# Reading an antibody interface on a GYD family protein

An isoleucine stands out on one helix of this bacterial GYD family protein: an oily side chain in a site crowded with lysines, arginines and acidic residues. The binder is an antibody Fv. All structures and binding effects here come from computation, not measurement, and may be mistaken.

Target: MPTYVTLWKYTRDGLMDMKNTPERYEAVKKIISDAGGKLLSIYGLIGEYDVITIMEMPDEKVAASTVLRICSKGRIVSRTMTALSIDDFLKITKEV

Starting design: VH: QVQLQESGPGLVKPSQTLSLSCTVSGGSVNDGFYTWSWIRQYPGKGLEWIGYILDEDNIKYNPSLKSRITISQHTSENQFSLKLNSVTVADTAVYYCARREVIFGPADEFDIWGQGTMVTVSS VL: QSVLTQPPSASGSPGQSVTISCTGTSSDVEDLDGVSWYQHHPGKAPKLIISEVDKRPSGVPDRFSGSKSGNTASLTVSGLQAEDEAEYYCSSVDDNRNTVFGGGTKLTVL

In silico complex, binder last:
């Protein structure tokens, strides 16, 4: 399955409800799993972004629909990148 | 539109198990964006949160109800259920099921409620 | 005992304003930043009228407003109407993420 890296940032509205973060974490794991994906890693961040997730998703349409729905009420925004394994990335760099 | 409807017996004898179901229509009980709660109202008194379910691995109960509670998800019927063991007259209440947005809103924001079902515990 | 204390009753005449208080009485419910308010007419489902202290959901009249000072949240109903006669509950989350409700306030329109 393709791998996606998403950087998440709480909006002003999202920051007003930080006490619910543990429940949101469990819900996000469930949402990804129910979409046929897998949450590989998640970290809280200090700086411009608040959370990073590394996940496998079946394809880019499923990844996009999942991320867009999570962001849909304006409590969190994101930047999503496709990721390659370091091995695959190194293979590509050899052909440049 | 999402709607919730409670069902179950209106009368239960003391020491028996109270069993209620909540049917979700217009949405999915398995939707990870929501938790599904049971809440009750005593006659002439206020509301008490009983617990919620996200899924079979993520269930939370009101500690004051001392392990008498089981909340379960029944995805094939699009329902979630409440079992309350060893009931007494003190468990007489109107029982509501309610939905809470876990991604979209704060933890105490129940946006959709059932109409409620009266349960009387008496001999 | 409820960890959120409300007066058991409140009353006002049509067109007046009434304020209902909700006070955290435990260290577990002390900041009320996520407090919500529910309107409950007997025989009907409770209805969310205020979330996050002062946010009105779509469809709630602007005569309903919320505020907070210290450990006390307030619901104000201005321009009181007969249909506002109901029970009103505040709700919050304690330090263990358990949902708690206030004891409720019966609002009577005179």
């Amino acid at each position: 399955m393709p791998t996606y890296v998403t950087l998440w940032k709480y909006t002003r509205d999202g920051l007003m409800d930080m006490k619910n973060t543990p429940e949101r974490y469990e819900a996000v794991k469930k949402i990804i799993s129910d979409a046929g994906g897998k949450l590989l890693s998640i970290y809280g961040l200090i700086g411009e972004y608040d959370v990073i997730t590394i996940m496998e998703m079946p394809d880019e349409k499923v990844a996009a629909s999942t991320v867009l729905r999570i962001c849909s009420k304006g409590r969190i925004v994101s930047r999503t990148m496709t990721a390659l394994s370091i091995d695959d990335f190194l293979k590509i760099t050899k052909e440049v | 539109q999402v709607q919730l409807q409670e069902s179950g017996p209106g009368l239960v004898k003391p020491s028996q198990t109270l069993s209620l179901s909540c049917t979700v229509s217009g949405g999915s009980v398995n939707d990870g964006f929501y938790t599904w709660s049971w809440i009750r109202q005593y006659p002439g008194k206020g509301l008490e949160w009983i617990g919620y379910i996200l899924d079979e691995d993520n269930i939370k109960y009101n500690p004051s109800l001392k392990s008498r509670i089981t909340i379960s998800q029944h995805t094939s019927e699009n329902q979630f259920s409440l079992k309350l063991n060893s009931v007494t007259v003190a468990d007489t209440a109107v029982y509501y099921c309610a939905r809470r947005e876990v991604i979209f809103g704060p933890a105490d924001e129940f946006d959709i409620w059932g109409q409620g079902t009266m349960v009387t515990v008496s001999s | 005992q409820s960890v959120l204390t409300q007066p058991p009753s409140a009353s006002g005449s049509p067109g007046q304003s009434v304020t209902i208080s909700c006070t955290g009485t435990s260290s577990d419910v002390e900041d009320l930043d996520g407090v919500s308010w529910y309107q409950h007419h007997p025989g009907k489902a409770p209805k969310l009228i205020i979330s996050e202290v002062d946010k009105r959901p779509s469809g709630v009249p602007d005569r309903f407003s919320g505020s907070k000072s210290g450990n006390t949240a307030s619901l104000t109903v201005s321009g009181l109407q007969a249909e506002d006669e109901a029970e009103y509950y505040c709700s919050s989350v304690d330090d263990n993420r358990n949902t708690v409700f206030g004891g409720g306030t019966k609002l009577t329109v005179l």

H: and L: mark the antibody's heavy and light chains, each numbered sequentially, and unprefixed residues belong to the target. That isoleucine is I31, initially contacted by H:F33 and H:I103. Each step modifies the working design, the best so far, and is compared with it.

1. What does H:N30Y + H:Y52H do? Predicted binding is reduced. In CDR-H1, H:N30 hydrogen-bonds to K30 through both backbone and side chain. Tyrosine keeps the backbone bond but trades the other for packing on K30 and D34. In CDR-H2, histidine turns a glancing contact with E23 into a hydrogen bond, which evidently does not rescue the pair.

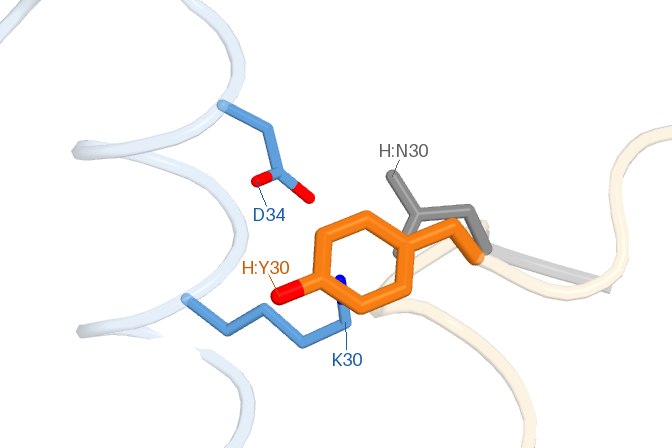
H:N30Y beside K30 and D34, with the old side chain gray, the new one orange and target residues blue. Here and below, any dashes link polar atoms that lie close in one sampled model; the text follows the consensus of the predictions, so the two can differ.

2. How does H:I103W + H:F104L fare in CDR-H3? It is strongly disfavored by the calculation. Tryptophan leaves isoleucine's partners, A27 and I31, for R24, V28, I70 and I76. Leucine gives up phenylalanine's packing on K73 and only grazes R75. Moving the bulk one position along may spoil the loop's fit.

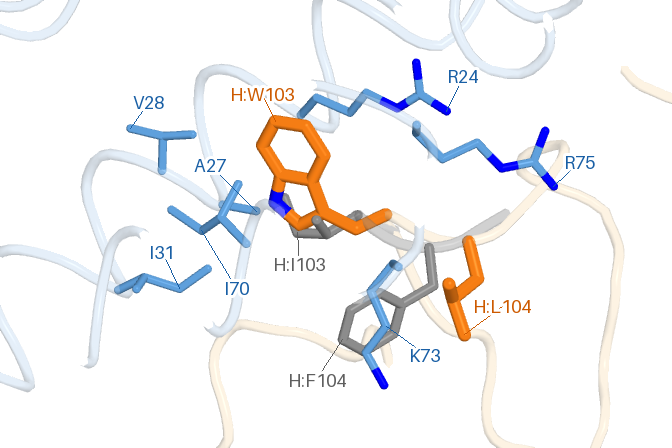
H:I103W and H:F104L among R24, A27, I31, I70 and K73.

3. What about H:N30Q + H:L54V? The pair is computed to be highly unfavorable. Glutamine lengthens the side chain bonded to K30, while valine shortens the CDR-H2 leucine lying against E26, A27 and K30. The complex cannot be modelled reliably, so the new contacts are unknown.

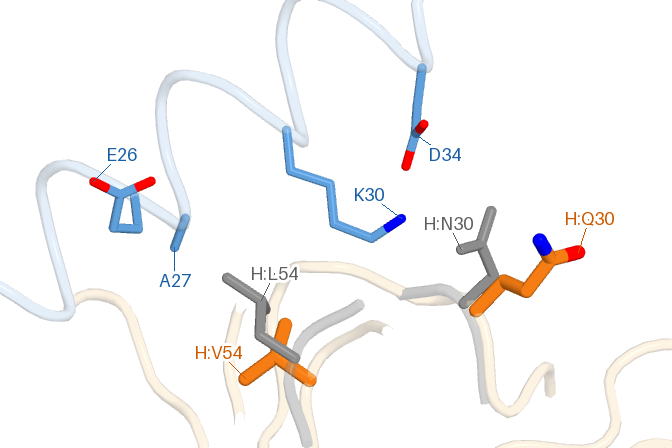
H:N30Q and H:L54V near E26, A27 and K30.

4. What follows from H:Y34H + H:I103V? Predicted binding falls sharply, and the binder's placement becomes uncertain. H:Y34 only brushes R69, whereas H:I103 rests on A27 and I31. Trimming that hydrophobic contact could be costly, but the tyrosine might also support its own loop.

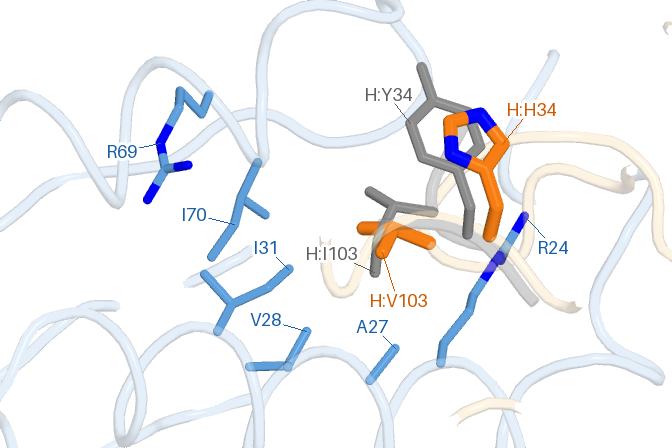
H:Y34H and H:I103V near A27, I31 and R69.

5. How does CDR-H2 respond to H:Y52N + H:N58R? The change is predicted to be beneficial and enters the working design. Asparagine at H:52 loses a faint contact with E23. Arginine at H:58 keeps the packing on E26 and adds a salt bridge to it, a plausible source of the gain despite the nearby positive K29. CDR-H3 also finds new contacts with Y10, R24 and R75.

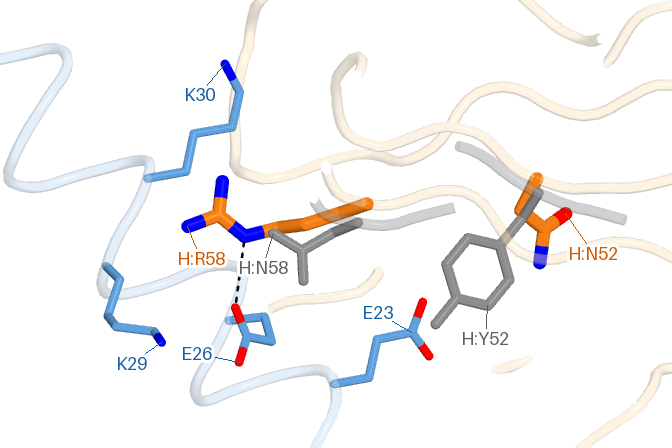
H:Y52N and H:N58R beside E23, E26 and K29.

6. What happens with H:F33I + H:R100E? The calculation strongly disfavors it and yields no dependable pose. H:F33 had covered I31, R69 and I70, and H:R100 in CDR-H3 had formed a salt bridge with E23. Glutamate would probably repel that acid, and isoleucine lacks the ring's broad face.

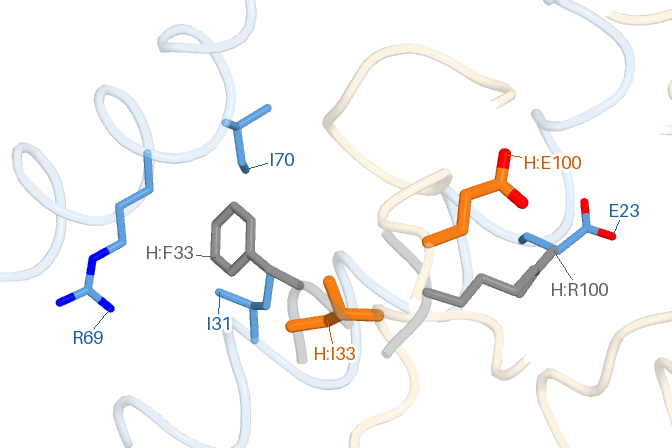
H:F33I and H:R100E with E23, I31, R69 and I70.

7. Where does H:D31P + H:F104W lead? Predicted binding is greatly reduced. Proline removes the CDR-H1 salt bridge to R69, and the neighboring H:N30 loses its backbone bond to K30. Tryptophan retains much of phenylalanine's packing but exchanges a backbone bond to R75 for a bond to the I70 backbone. A disturbed CDR-H1 is one possible explanation.

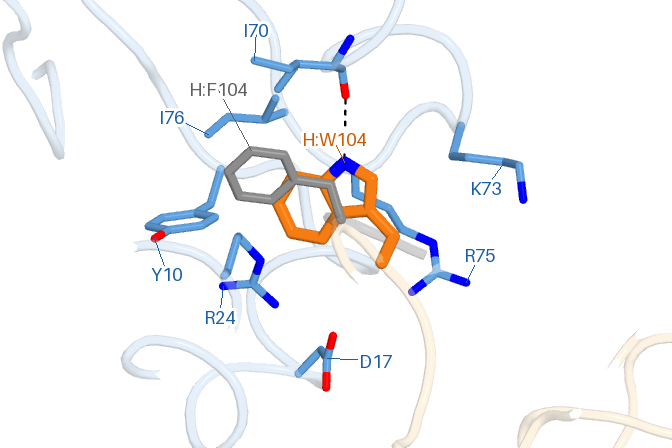
H:F104W among Y10, R24, I70, K73, R75 and I76.

8. And H:F33H + H:D55S? This is computed to be unfavorable, although the contacts reveal little. Histidine still meets I31, R69 and I70, and serine in CDR-H2 still meets K30. A more polar ring may suit the isoleucines less well, and serine removes a negative charge beside a lysine.

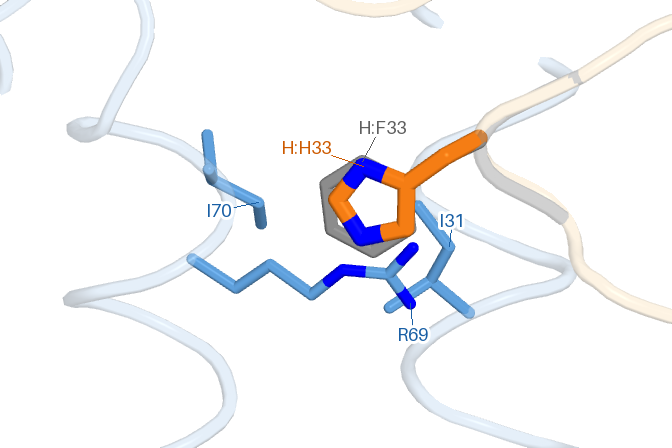
H:F33H against I31, R69 and I70.

9. What comes of H:A107P + L:G34H? Predicted binding is improved, and both substitutions are kept. Proline preserves alanine's packing on N20 and may stiffen CDR-H3, though the backbone bond to D17 is lost. In CDR-L1, histidine hydrogen-bonds to N20 where glycine had no stable contact. H:D55 also gains a salt bridge to K30, while H:E101 loses one to K73.

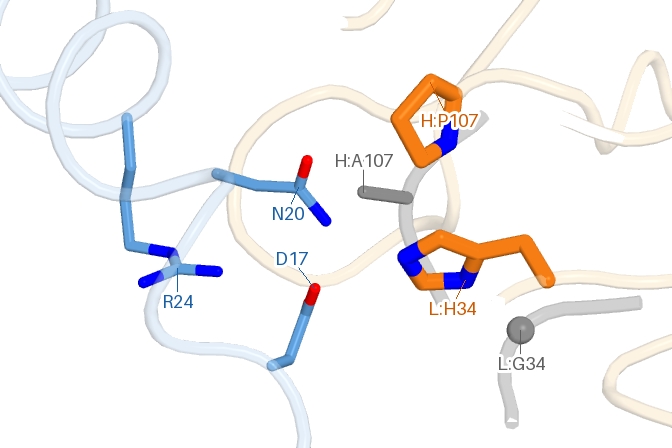
H:A107P and L:G34H near D17, N20 and R24.

10. What is the effect of H:D31S + H:I103V? It is predicted to be deleterious. Uncharged serine gives up the R69 salt bridge and merely skims K30 and D34. Valine keeps the backbone bond to R24 but packs there instead of on I31. Either loss could matter, as could the broken bond between L:H34 and N20.

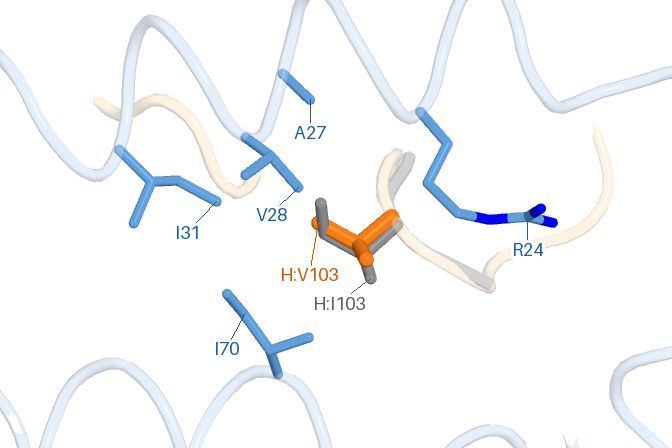
H:I103V near R24, A27 and I31.

11. How does H:F33D + H:F104L turn out? The pair is computed to be very unfavorable. Aspartate forms salt bridges with R69 and K73 but abandons the packing on I31 and I70. Leucine keeps the backbone bond to R75 and shifts its packing from Y10, R24, R75 and I76 to K73. H:I103 also leaves I31, so charge pairing may be a poor substitute for hydrophobic cover.

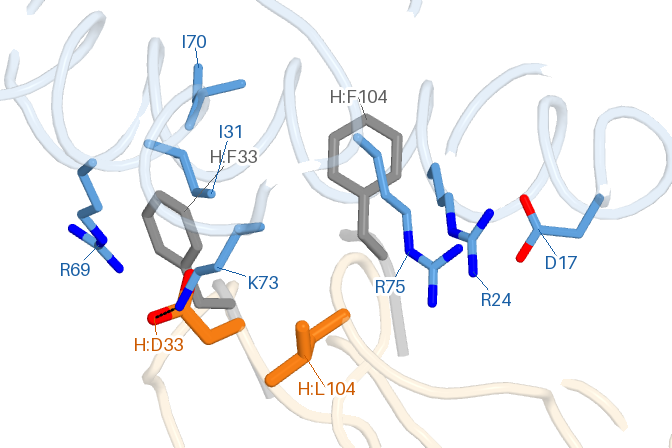
H:F33D and H:F104L around I31, R69, I70, K73 and R75.

12. What does the calculation make of H:G32L + H:I103F? It disfavors them heavily, with no trustworthy arrangement of the complex. H:G32 in CDR-H1 lightly touches A27, K30 and I31, and H:I103 packs on I31. Enlarging both could crowd the same stretch of helix.

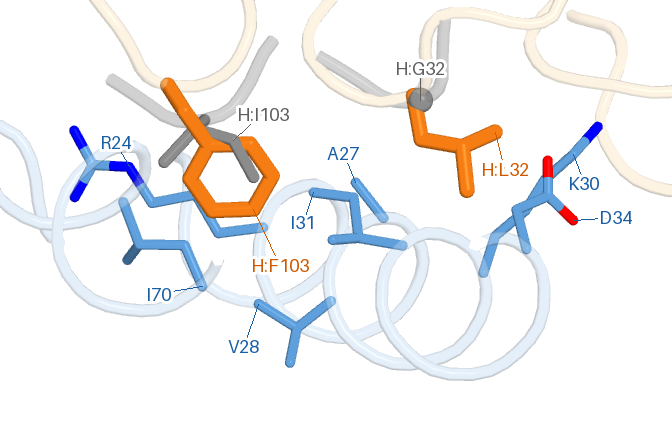
H:G32L and H:I103F beside A27, K30 and I31.

13. What results from H:F33K + H:V102A? Predicted binding drops steeply. Lysine loses the ring's contacts with I31 and I70 and brings positive charge up to R69, whose salt bridge with H:D31 disappears. In CDR-H3, alanine scarcely reaches A27, where valine packed on both it and E23. Repulsion and lost packing may each contribute.

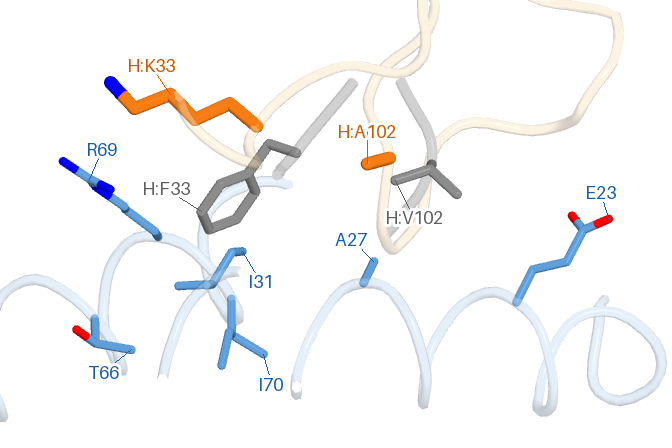
H:F33K and H:V102A near E23, A27, I31 and R69.

14. How about H:N30H + H:G32Q? The combination is predicted to be strongly deleterious. Histidine forfeits asparagine's hydrogen bonds to K30, and the salt bridge from H:D55 goes too. Glutamine packs on I31 more fully than glycine did, but a side chain here may push the loop out of position.

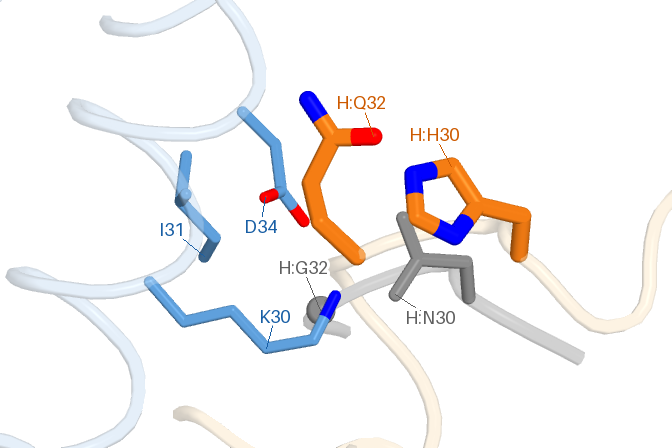
H:N30H and H:G32Q beside K30, I31 and D34.

15. What does H:N52Y + H:F104G do? It is favored by the calculation and joins the working design. The restored tyrosine now packs on E23 and hydrogen-bonds to it, where asparagine hardly made contact. Glycine sheds the packing on Y10, R24, R75 and I76 but retains the backbone bond to R75. H:F33 and H:E101 both gain contact with K73, the latter through a salt bridge, perhaps because removing the ring lets the loop settle.

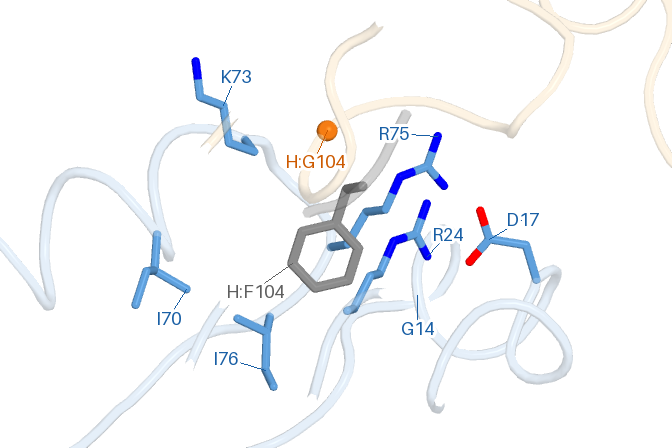
H:F104G near R24, I70, K73, R75 and I76.

The best design carries H:N58R + H:F104G + H:A107P + L:G34H. Its interface is modelled with confidence, and its predicted binding is far better than at the start.

Final design: VH: QVQLQESGPGLVKPSQTLSLSCTVSGGSVNDGFYTWSWIRQYPGKGLEWIGYILDEDRIKYNPSLKSRITISQHTSENQFSLKLNSVTVADTAVYYCARREVIGGPPDEFDIWGQGTMVTVSS VL: QSVLTQPPSASGSPGQSVTISCTGTSSDVEDLDHVSWYQHHPGKAPKLIISEVDKRPSGVPDRFSGSKSGNTASLTVSGLQAEDEAEYYCSSVDDNRNTVFGGGTKLTVL

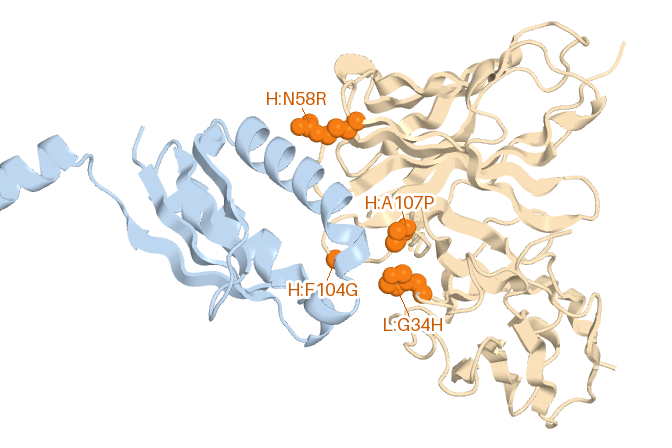
The final complex, with the target pale blue, the binder pale orange and changed side chains as orange spheres.

## What this target wants

Every substitution was tested in a pair, so preferences at single positions are inferences. The predictions favor hydrophobic cover over A27, I31 and I70, supplied by phenylalanine at H:33, leucine at H:54, valine at H:102 and isoleucine at H:103.

Around that patch they favor complementary charges: acids at H:31, H:55, H:101 and L:52 for R69, K30, K73 and R75, and arginines at H:58 and H:100 for E26 and E23. Asparagine at H:30, tyrosine at H:52 and histidine at L:34 provide hydrogen bonds to K30, E23 and N20. CDR-H3 holds R24 and R75 through its backbone, with glycine sufficient at H:104, and packs proline at H:107 against N20.

The calculations argue against charged or polar replacements for H:F33, resizing H:I103, adding bulk at H:G32, and giving up the polar contacts of H:N30 and H:D31.